A glutamate in a short stretch of strand, flanked by two tyrosines, was the most distinctive residue of this site on an SRF-like protein from Agaricomycotina fungi. The binder was a nanobody, numbered here sequentially along its chain, as is the target. All structures and changes in binding below were predicted; none was measured.

Target: MGRRKIEIQPIQHDRNRSVTFLKRKNGLFKKAYELGVLCSADVAVIVFGHNHKLYEYCSTDINALLTRQREVCRACPVHCRLSLTQLIVQWRS

Starting nanobody: EVQLVESGGGLVRAGGSLRLSCAASLRTSDDDFISMGWFRQDPGKEREFVAAILLFGGGTSYPDSVKGRFTISKDNARNAVYLQMNNLKPEDTAVYYCAVSDSFTSNSRTYDYWGQGTQVTVSS

The predicted pose of the binder on its target:
């Protein structure tokens, strides 16, 4: 275990924050690529940065992937924010 | 600042081949983008995605309309990408643009810098 760790908290200096964002965003997209290739996974990453700039990574067509995500959530509430209690109550009524 | 220069366009008969080239200026840091791509545009229409390649790892993306006929490749040492276009059809006639992005997607709005374009004309 190294003696030096970066504390995870908001960066106050504008220039440092911008440099860190680009480096961390690029690293995140590299890991998304690696995950997709190494593990045969479909991966999408969406980031809104400064001034609402959109950054996207998608291993496939993002619209098809988002459609698939919605289908999973509709079919199994455990993968969504809906609680099993809410589903069970509806079913019994 | 990134400057993109396309070359290799021209007139070709249907069924023929062309190879487009795009060189990116090395005046700015390459850390600013992770992918390069090709788009094409008919007058009065929106730009259509043609191909993209990740500069790390070499992953590629194509729409169905060109898959199997067009191949994107890269030369990282020269900061260049190429588009090999085979079995060209009249509907491939367009101005072809090279672009760079901090993203990897077919969404043209994620591309930050664009070349001036090169004309490809496919005659019957």
């Amino acid at each position: 275990m190294g003696r030096r760790k970066i504390e995870i908290q908001p960066i106050q200096h504008d220039r440092n924050r911008s440099v860190t964002f680009l480096k961390r965003k690029n690293g995140l997209f590299k890991k998304a690529y690696e995950l997709g290739v190494l593990c045969s996974a479909d991966v999408a990453v969406i980031v809104f940065g400064h001034n609402h700039k959109l950054y996207e990574y998608c291993s496939t067509d993002i619209n098809a992937l988002l459609t698939r995500q919605r289908e999973v959530c509709r079919a199994c509430p455990v993968h969504c924010r809906l609680s099993l209690t809410q589903l069970i109550v509806q079913w019994r009524s | 600042e990134v400057q993109l220069v396309e070359s290799g366009g021209g007139l070709v008969r249907a069924g023929g081949s062309l190879r487009l080239s795009c060189a990116a200026s090395l005046r700015t840091s390459d850390d600013d983008f992770i992918s390069m791509g090709w788009f094409r545009q008919d007058p009065g229409k929106e730009r259509e995605f043609v191909a993209a390649i990740l500069l790390f790892g070499g992953g590629t993306s194509y729409p169905d309309s060109v898959k199997g006929r067009f191949t994107i490749s890269k030369d990282n040492a020269r900061n260049a990408v190429y588009l090999q276009m085979n079995n060209l059809k009249p509907e491939d006639t367009a101005v072809y643009y090279c672009a760079v992005s901090d993203s990897f997607t077919s969404n043209s709005r994620t591309y930050d810098y664009w070349g001036q374009g090169t004309q490809v004309t496919v005659s019957s």

That glutamate was the target's E56, on a strand running from K53 to C58, which the binder's CDR3 loop followed at the start. CDR2 faced a target helix bearing K30 and Y33.

## Trial 1: position 57

For the variant with G to A at position 57, binding to the target probably improved. In CDR2, the glycine backbone had hydrogen-bonded to the target's Y33, whereas alanine rested against that residue, suggesting that a small nonpolar group suited the ring. This became the running best.

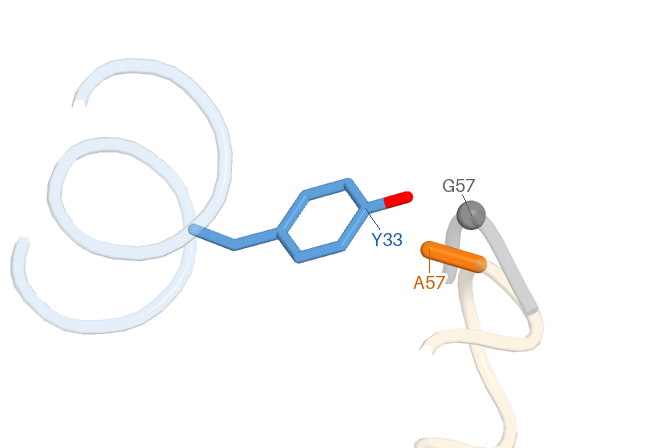
G to A at position 57 beside target Y33, with old side chains gray, new ones orange and target residues blue. In every panel, a dashed line is a polar contact in that particular model; the discussion ignores those that don't recur across predictions.

## Trial 2: positions 105, 106, 112

T to P at position 105, S to G at 106 and D to E at 112, all in CDR3, were predicted to disfavor binding strongly. The original residues had hydrogen-bonded to the target's E56 and D61 and formed a salt bridge with its K53, respectively. No reliable pose emerged, leaving the cause open.

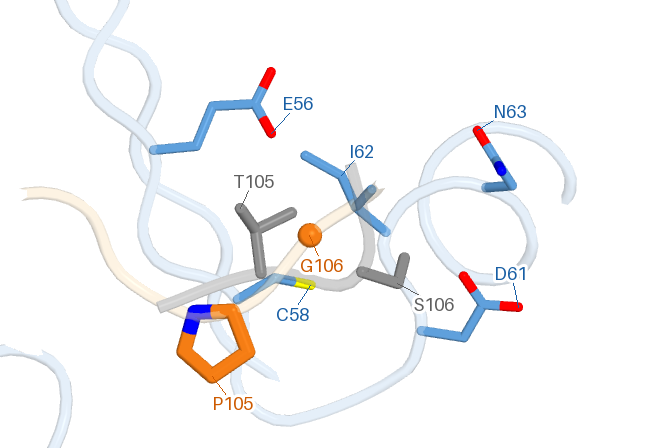
The changes at 105 and 106, overlaid on the earlier pose near target E56 and D61.

## Trial 3: position 105

For T to I at position 105, the predicted effect on binding was unfavorable. Isoleucine still touched the target's E56 but lacked a hydroxyl to bond with it, and the binder's N107 lost its bond there too. The carboxylate apparently preferred a polar partner.

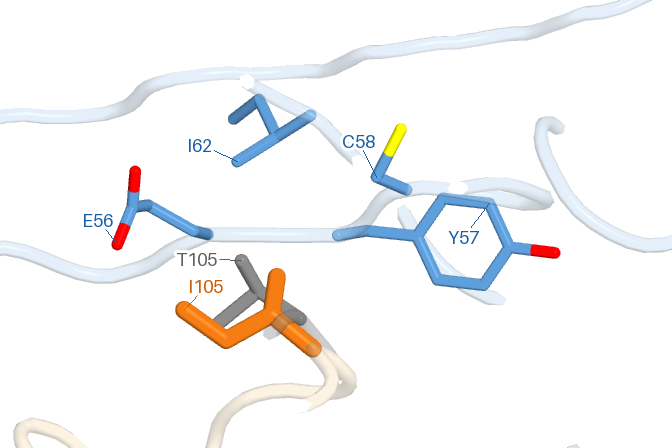
T to I at position 105 beside target E56.

## Trial 4: positions 54, 105, 110

Changing L to I at position 54, T to S at 105 and T to L at 110 left predicted affinity about the same. Each preserved its contacts: CDR2's I54 with target Y33, CDR3's S105 with target E56, and its L110 with target L54 and E56. The binder's S106 and N107 lost side-chain hydrogen bonds without evident net cost. The running best stayed.

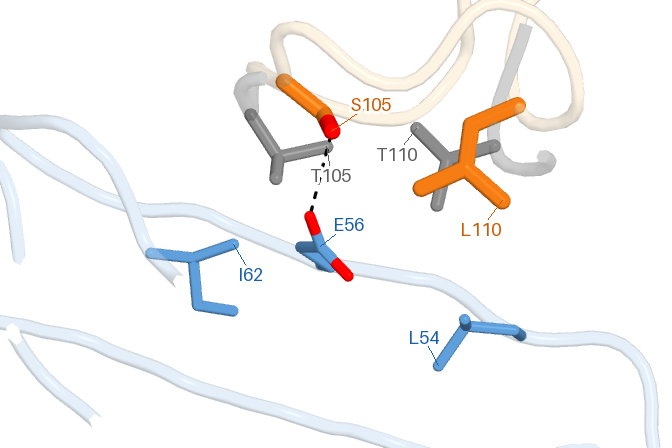
The changes at 105 and 110 near target L54 and E56.

## Trial 5: positions 54, 56, 106

Swapped into the running best, L to N at position 54, F to Y at 56 and S to G at 106 severely impaired predicted binding. Both CDR2 residues had leaned on the target's Y33, while the serine had bonded to its D61. The variant could not be placed dependably, so no single change could be blamed.

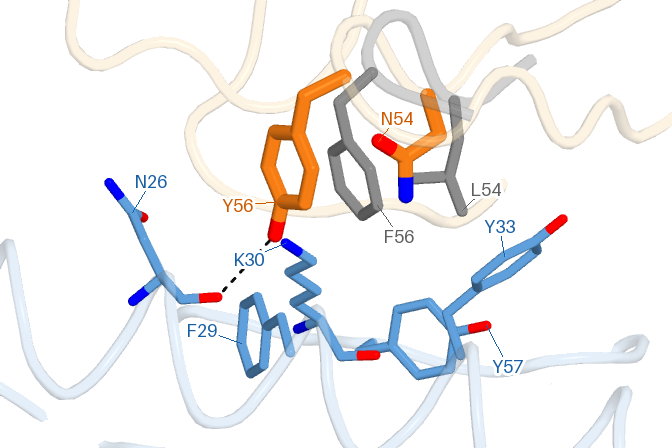
The changes at 54 and 56 near target K30 and Y33.

## Trial 6: positions 34, 56, 61

With I to L at position 34, F to L at 56 and S to K at 61, binding probably deteriorated. CDR1's L34 reached target F29, and CDR2's K61 bonded to the backbone of target C58 and T60. However, the binder's L56 lost the ring's contacts with target K30 and Y33, and its D102 lost a salt bridge to target K53. These losses may have outweighed the gains.

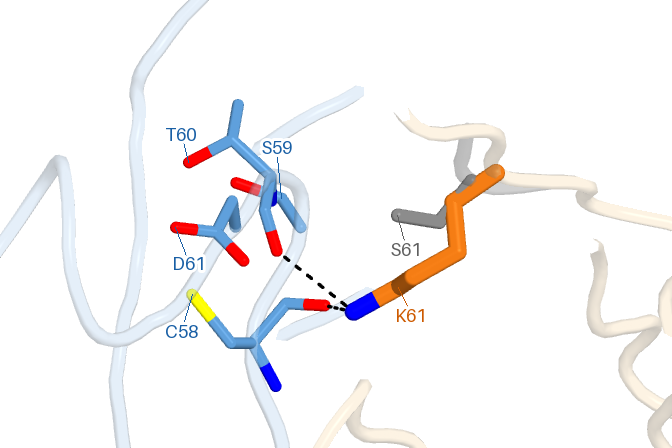
S to K at position 61 near target C58 and T60.

## Trial 7: position 104

F to L at position 104, in CDR3, strongly disfavored modelled binding. Leucine retained the backbone hydrogen bonds with target E56 and C58 and still touched Y57, so the contacts did not explain the drop. Perhaps a flat ring fitted that tyrosine better than a branched chain.

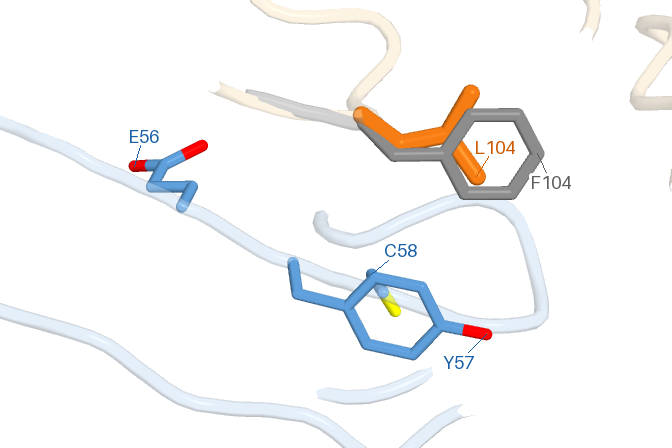
F to L at position 104 beside target Y57.

## Trial 8: positions 61, 104, 107

For S to Q at position 61, F to V at 104 and N to H at 107, the computed effect was very unfavorable. No trustworthy pose remained. The binder's S61 had only grazed the target and its N107 had bonded to target E56; trial 7 made the missing ring a plausible suspect.

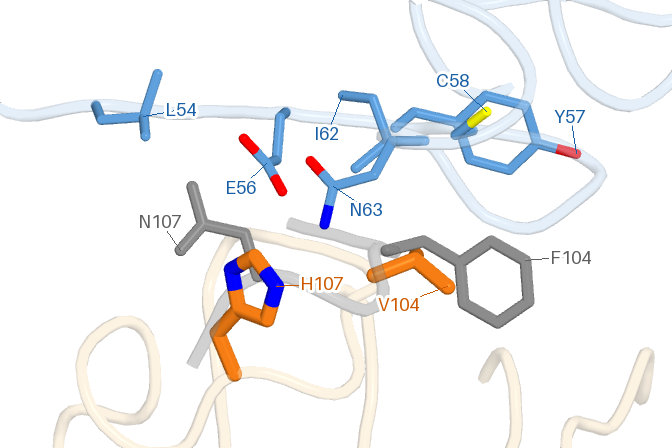
The changes at 104 and 107 near target E56 and Y57.

## Trial 9: position 54

Changing L to N at position 54 greatly compromised predicted affinity. Asparagine left the target's Y33 and merely brushed Y57, while the binder's F56 lost touch with target K30. A polar amide seemed a poor substitute for a hydrophobic group here, which could also account for trial 5.

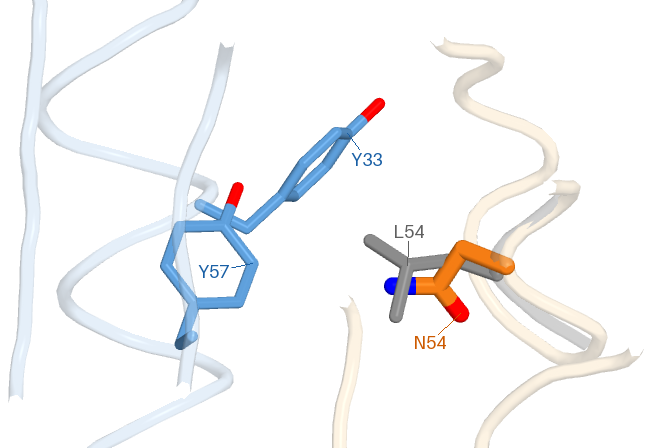
L to N at position 54 near target Y33 and Y57.

## Trial 10: positions 54, 102, 105

Swapped into the running best, L to I at position 54, D to M at 102 and T to S at 105 boosted predicted binding. The binder's I54 still met target Y33, and its S105 still bonded to target E56. In CDR3, methionine gave up the salt bridge to target K53 but kept a backbone bond to K25 and contact with Y55, whose ring may suit a nonpolar neighbor. The other two changes had appeared in neutral trial 4, hinting at methionine without isolating it. All three were carried forward.

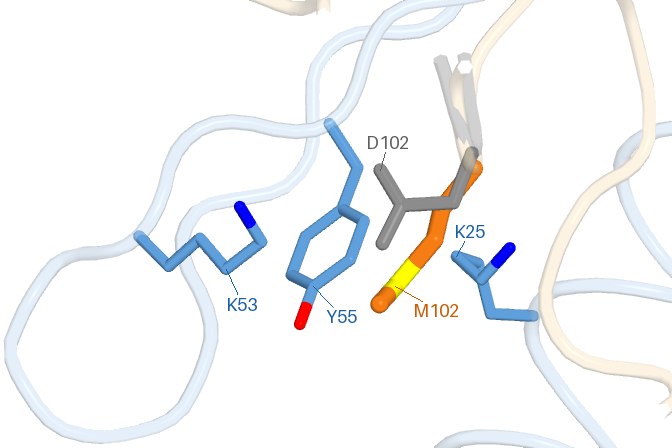
D to M at position 102 among target K25, K53 and Y55.

## Trial 11: positions 105, 107, 110

With S to T at position 105, N to G at 107 and T to R at 110, binding probably deteriorated sharply. All three original residues had contacted target E56, and the new pose was uncertain. Threonine had served at 105 before, pointing toward the flexible glycine or the charged arginine by target L54.

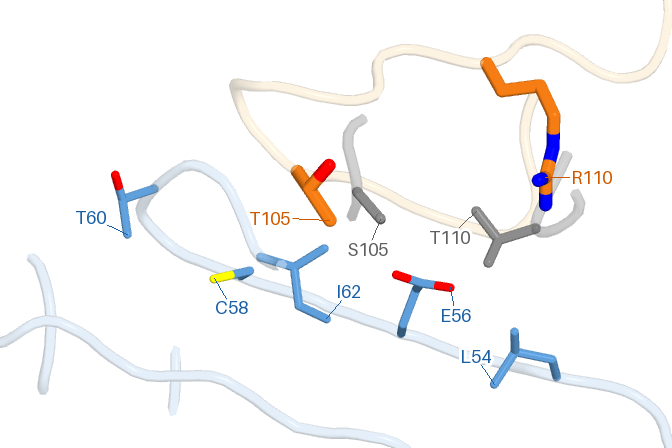
The changes at 105 and 110 near target L54 and E56.

## Trial 12: positions 104, 107, 110

F to Y at position 104, N to H at 107 and T to Y at 110 disfavored predicted binding. The binder's Y104 kept the phenylalanine's contacts, H107 bonded to target D61 instead of E56, and Y110 added a bond to target E56. The contacts offered no clear reason for the decline.

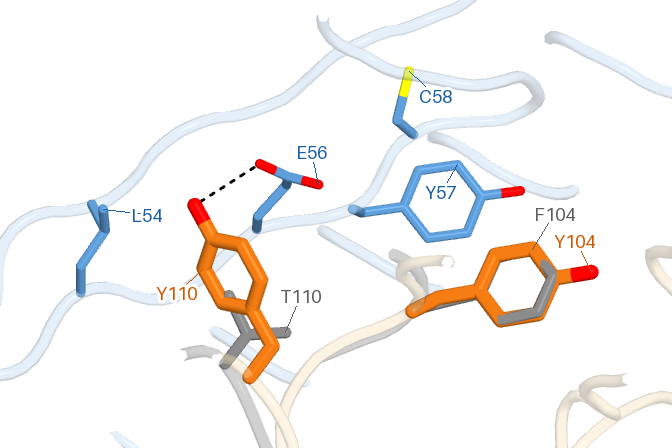
The changes at 104 and 110 near target L54, E56 and Y57.

## Trial 13: positions 57, 105, 112

For A to H at position 57, S to G at 105 and D to Y at 112, the predicted effect was strongly unfavorable. The changes put bulk where alanine had met target Y33 and removed the groups pairing with target E56 and K53. Without a credible pose, any could have mattered.

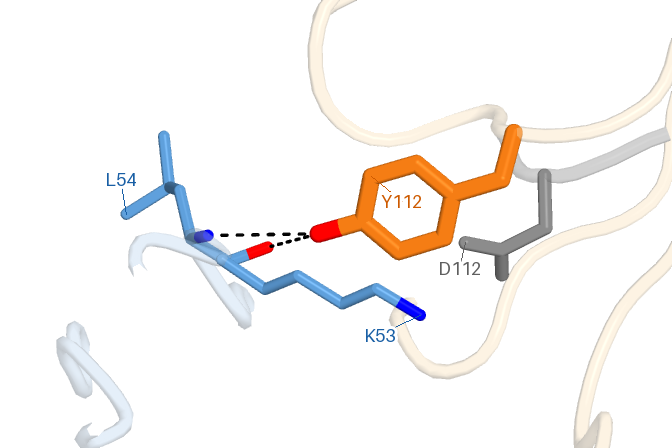
D to Y at position 112 beside target K53.

## Trial 14: positions 32, 103, 106

Changing D to H at position 32, S to I at 103 and S to R at 106 badly compromised expected affinity. CDR1's D32 had scarcely reached target N26, but the CDR3 serines had bonded to target E56's backbone and to D61. Larger residues may have crowded the loop, though no pose was firm enough to tell.

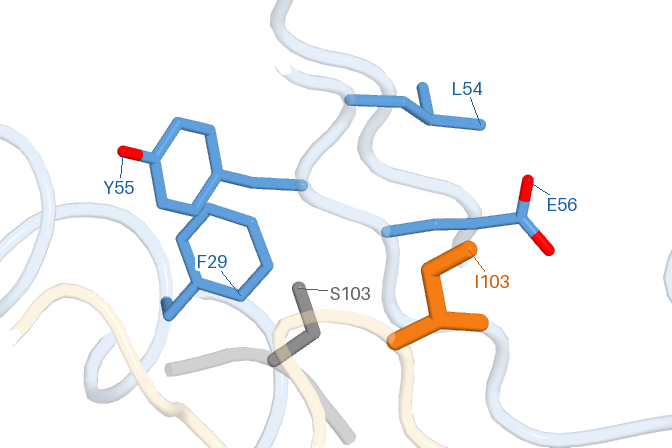
S to I at position 103 near target Y55 and E56.

## Trial 15: positions 104, 105, 106

Swapped into the running best, F to L at position 104, S to R at 105 and S to H at 106 greatly impaired predicted binding. The pose was unresolved. Both hydroxyls facing target E56 and D61 were gone, and leucine by target Y57 had already been costly alone.

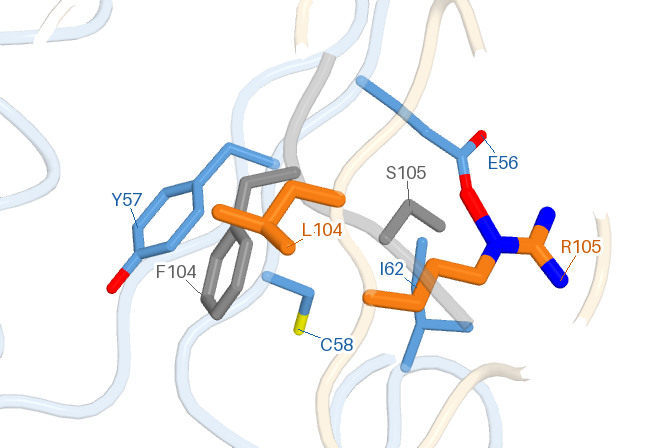
The changes at 104 and 105 near target E56 and Y57.

## Trial 16: positions 28, 56, 110

With T to I at position 28, F to Y at 56 and T to L at 110, binding probably improved. The binder's Y56 kept its contacts with target K30 and Y33 while adding hydrogen bonds to E34 and the K30 backbone. Its L110 stayed against target L54 and E56, and CDR1's position 28 had no lasting contact before or after.

Elsewhere in CDR1, D30's backbone bonded to target K30, and F33 gained contact with target N26 and F29. The binder's S106 and N107 again lost hydrogen bonds. The tyrosine hydroxyl was a plausible contributor, though never tested alone. All three changes joined the running best.

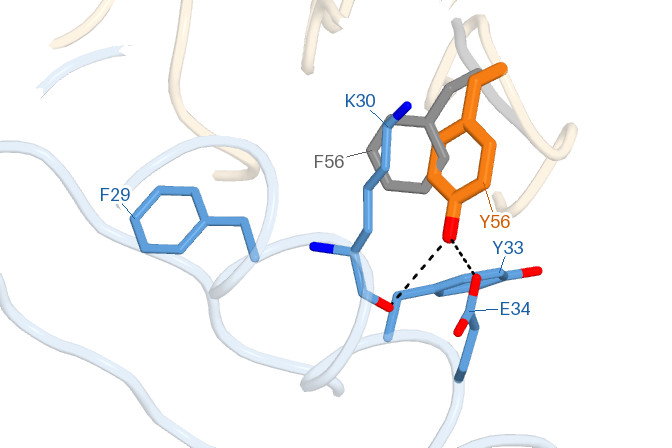
F to Y at position 56 among target K30, Y33 and E34.

## Trial 17: positions 33, 59, 104

F to D at position 33, G to M at 59 and F to I at 104 heavily disfavored modelled binding. The binder adopted a different pose. Its D33 traded broad packing for a salt bridge to target K25, CDR2's M59 met target F29 and Y33, and I104 left target Y57 for F29 and Y55. These contacts apparently could not replace those of the rings.

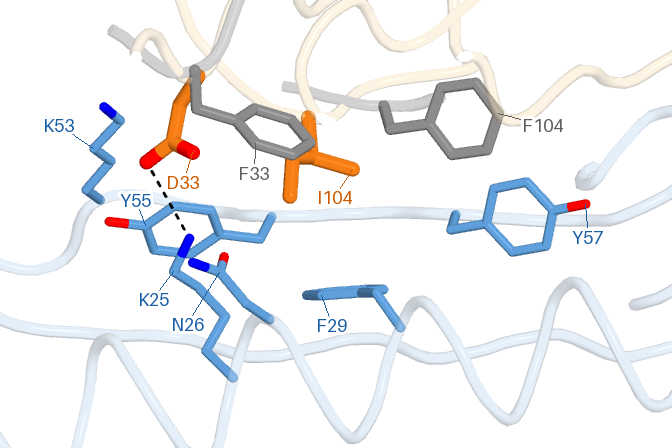
The changes at 33 and 104 near target K25, F29 and Y57, with the old binder overlaid on the new pose.

## Trial 18: positions 30, 33, 56

For D to P at position 30, F to L at 33 and Y to F at 56, the predicted effect was unfavorable. The binder's P30 and L33 made no lasting contact, and its F56 still touched target K30 and Y33 but without hydrogen bonds. New contacts from its D31 and I34 seemingly did not compensate.

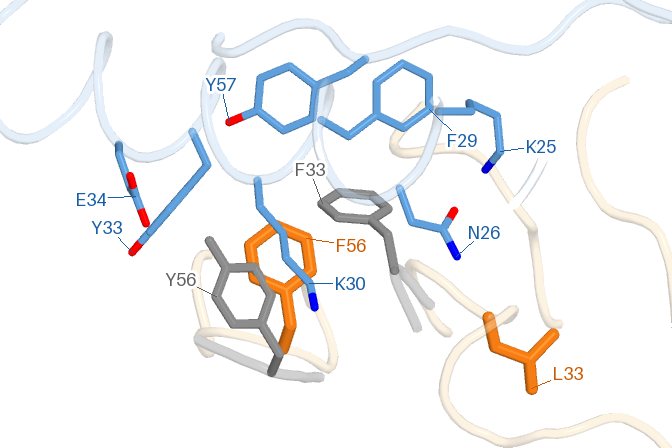
The changes at 33 and 56 near target F29, K30 and E34.

## Trial 19: positions 56, 102, 103

Changing Y to F at position 56, M to R at 102 and S to A at 103 severely compromised predicted affinity. The pose shifted. The binder's F56 and A103 lacked the hydroxyls that had bonded to target K30, E34 and E56, and its R102 lay close to target K53. Repulsion between those positive charges may have added to the losses.

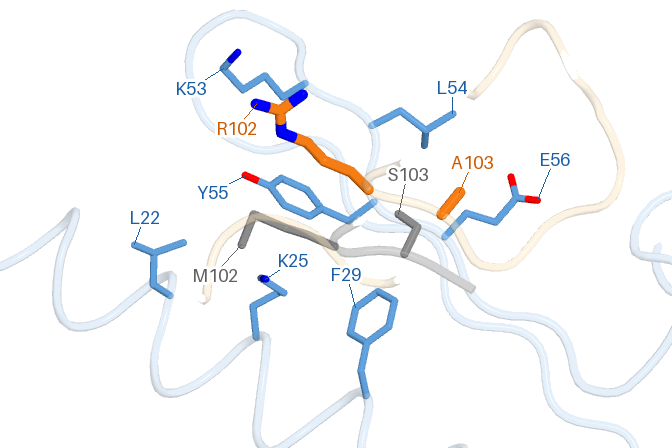
The changes at 102 and 103 near target K53, Y55 and E56.

## What the predictions favored

The best design overall combined the changes of trials 1, 10 and 16. It had a confidently modelled interface and was predicted to bind far better than the start.

Final nanobody: EVQLVESGGGLVRAGGSLRLSCAASLRISDDDFISMGWFRQDPGKEREFVAAIILYAGGTSYPDSVKGRFTISKDNARNAVYLQMNNLKPEDTAVYYCAVSMSFSSNSRLYDYWGQGTQVTVSS

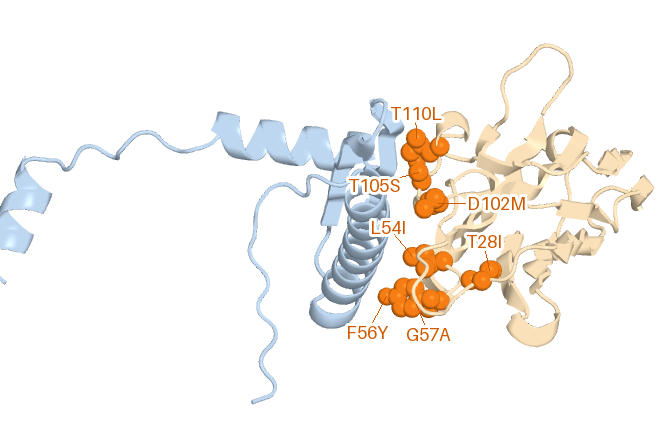
The final complex, with the target pale blue, the binder pale orange and side chains differing from the start as orange spheres.

Along the target's strand, the predictions favored binder F104 against Y57, with its backbone bonded to E56, and small hydroxyl-bearing residues at binder 103 and 105, also facing E56. The best design placed M102 by target Y55, L110 by target L54 and D112 opposite target K53, though none was tested alone.

Along the target's helix, they favored leucine or isoleucine at binder 54 and alanine at 57, both against Y33. They also favored, within combined changes, tyrosine at binder 56 reaching target E34 and phenylalanine at binder 33 against target F29.

The clearest things to avoid were a polar amide at binder 54, an aliphatic replacement at 104 and loss of the hydroxyl at 105. Combined changes also argued against removing the rings at 33 and 56, replacing S106, or placing a positive charge at 102 beside the target's K53.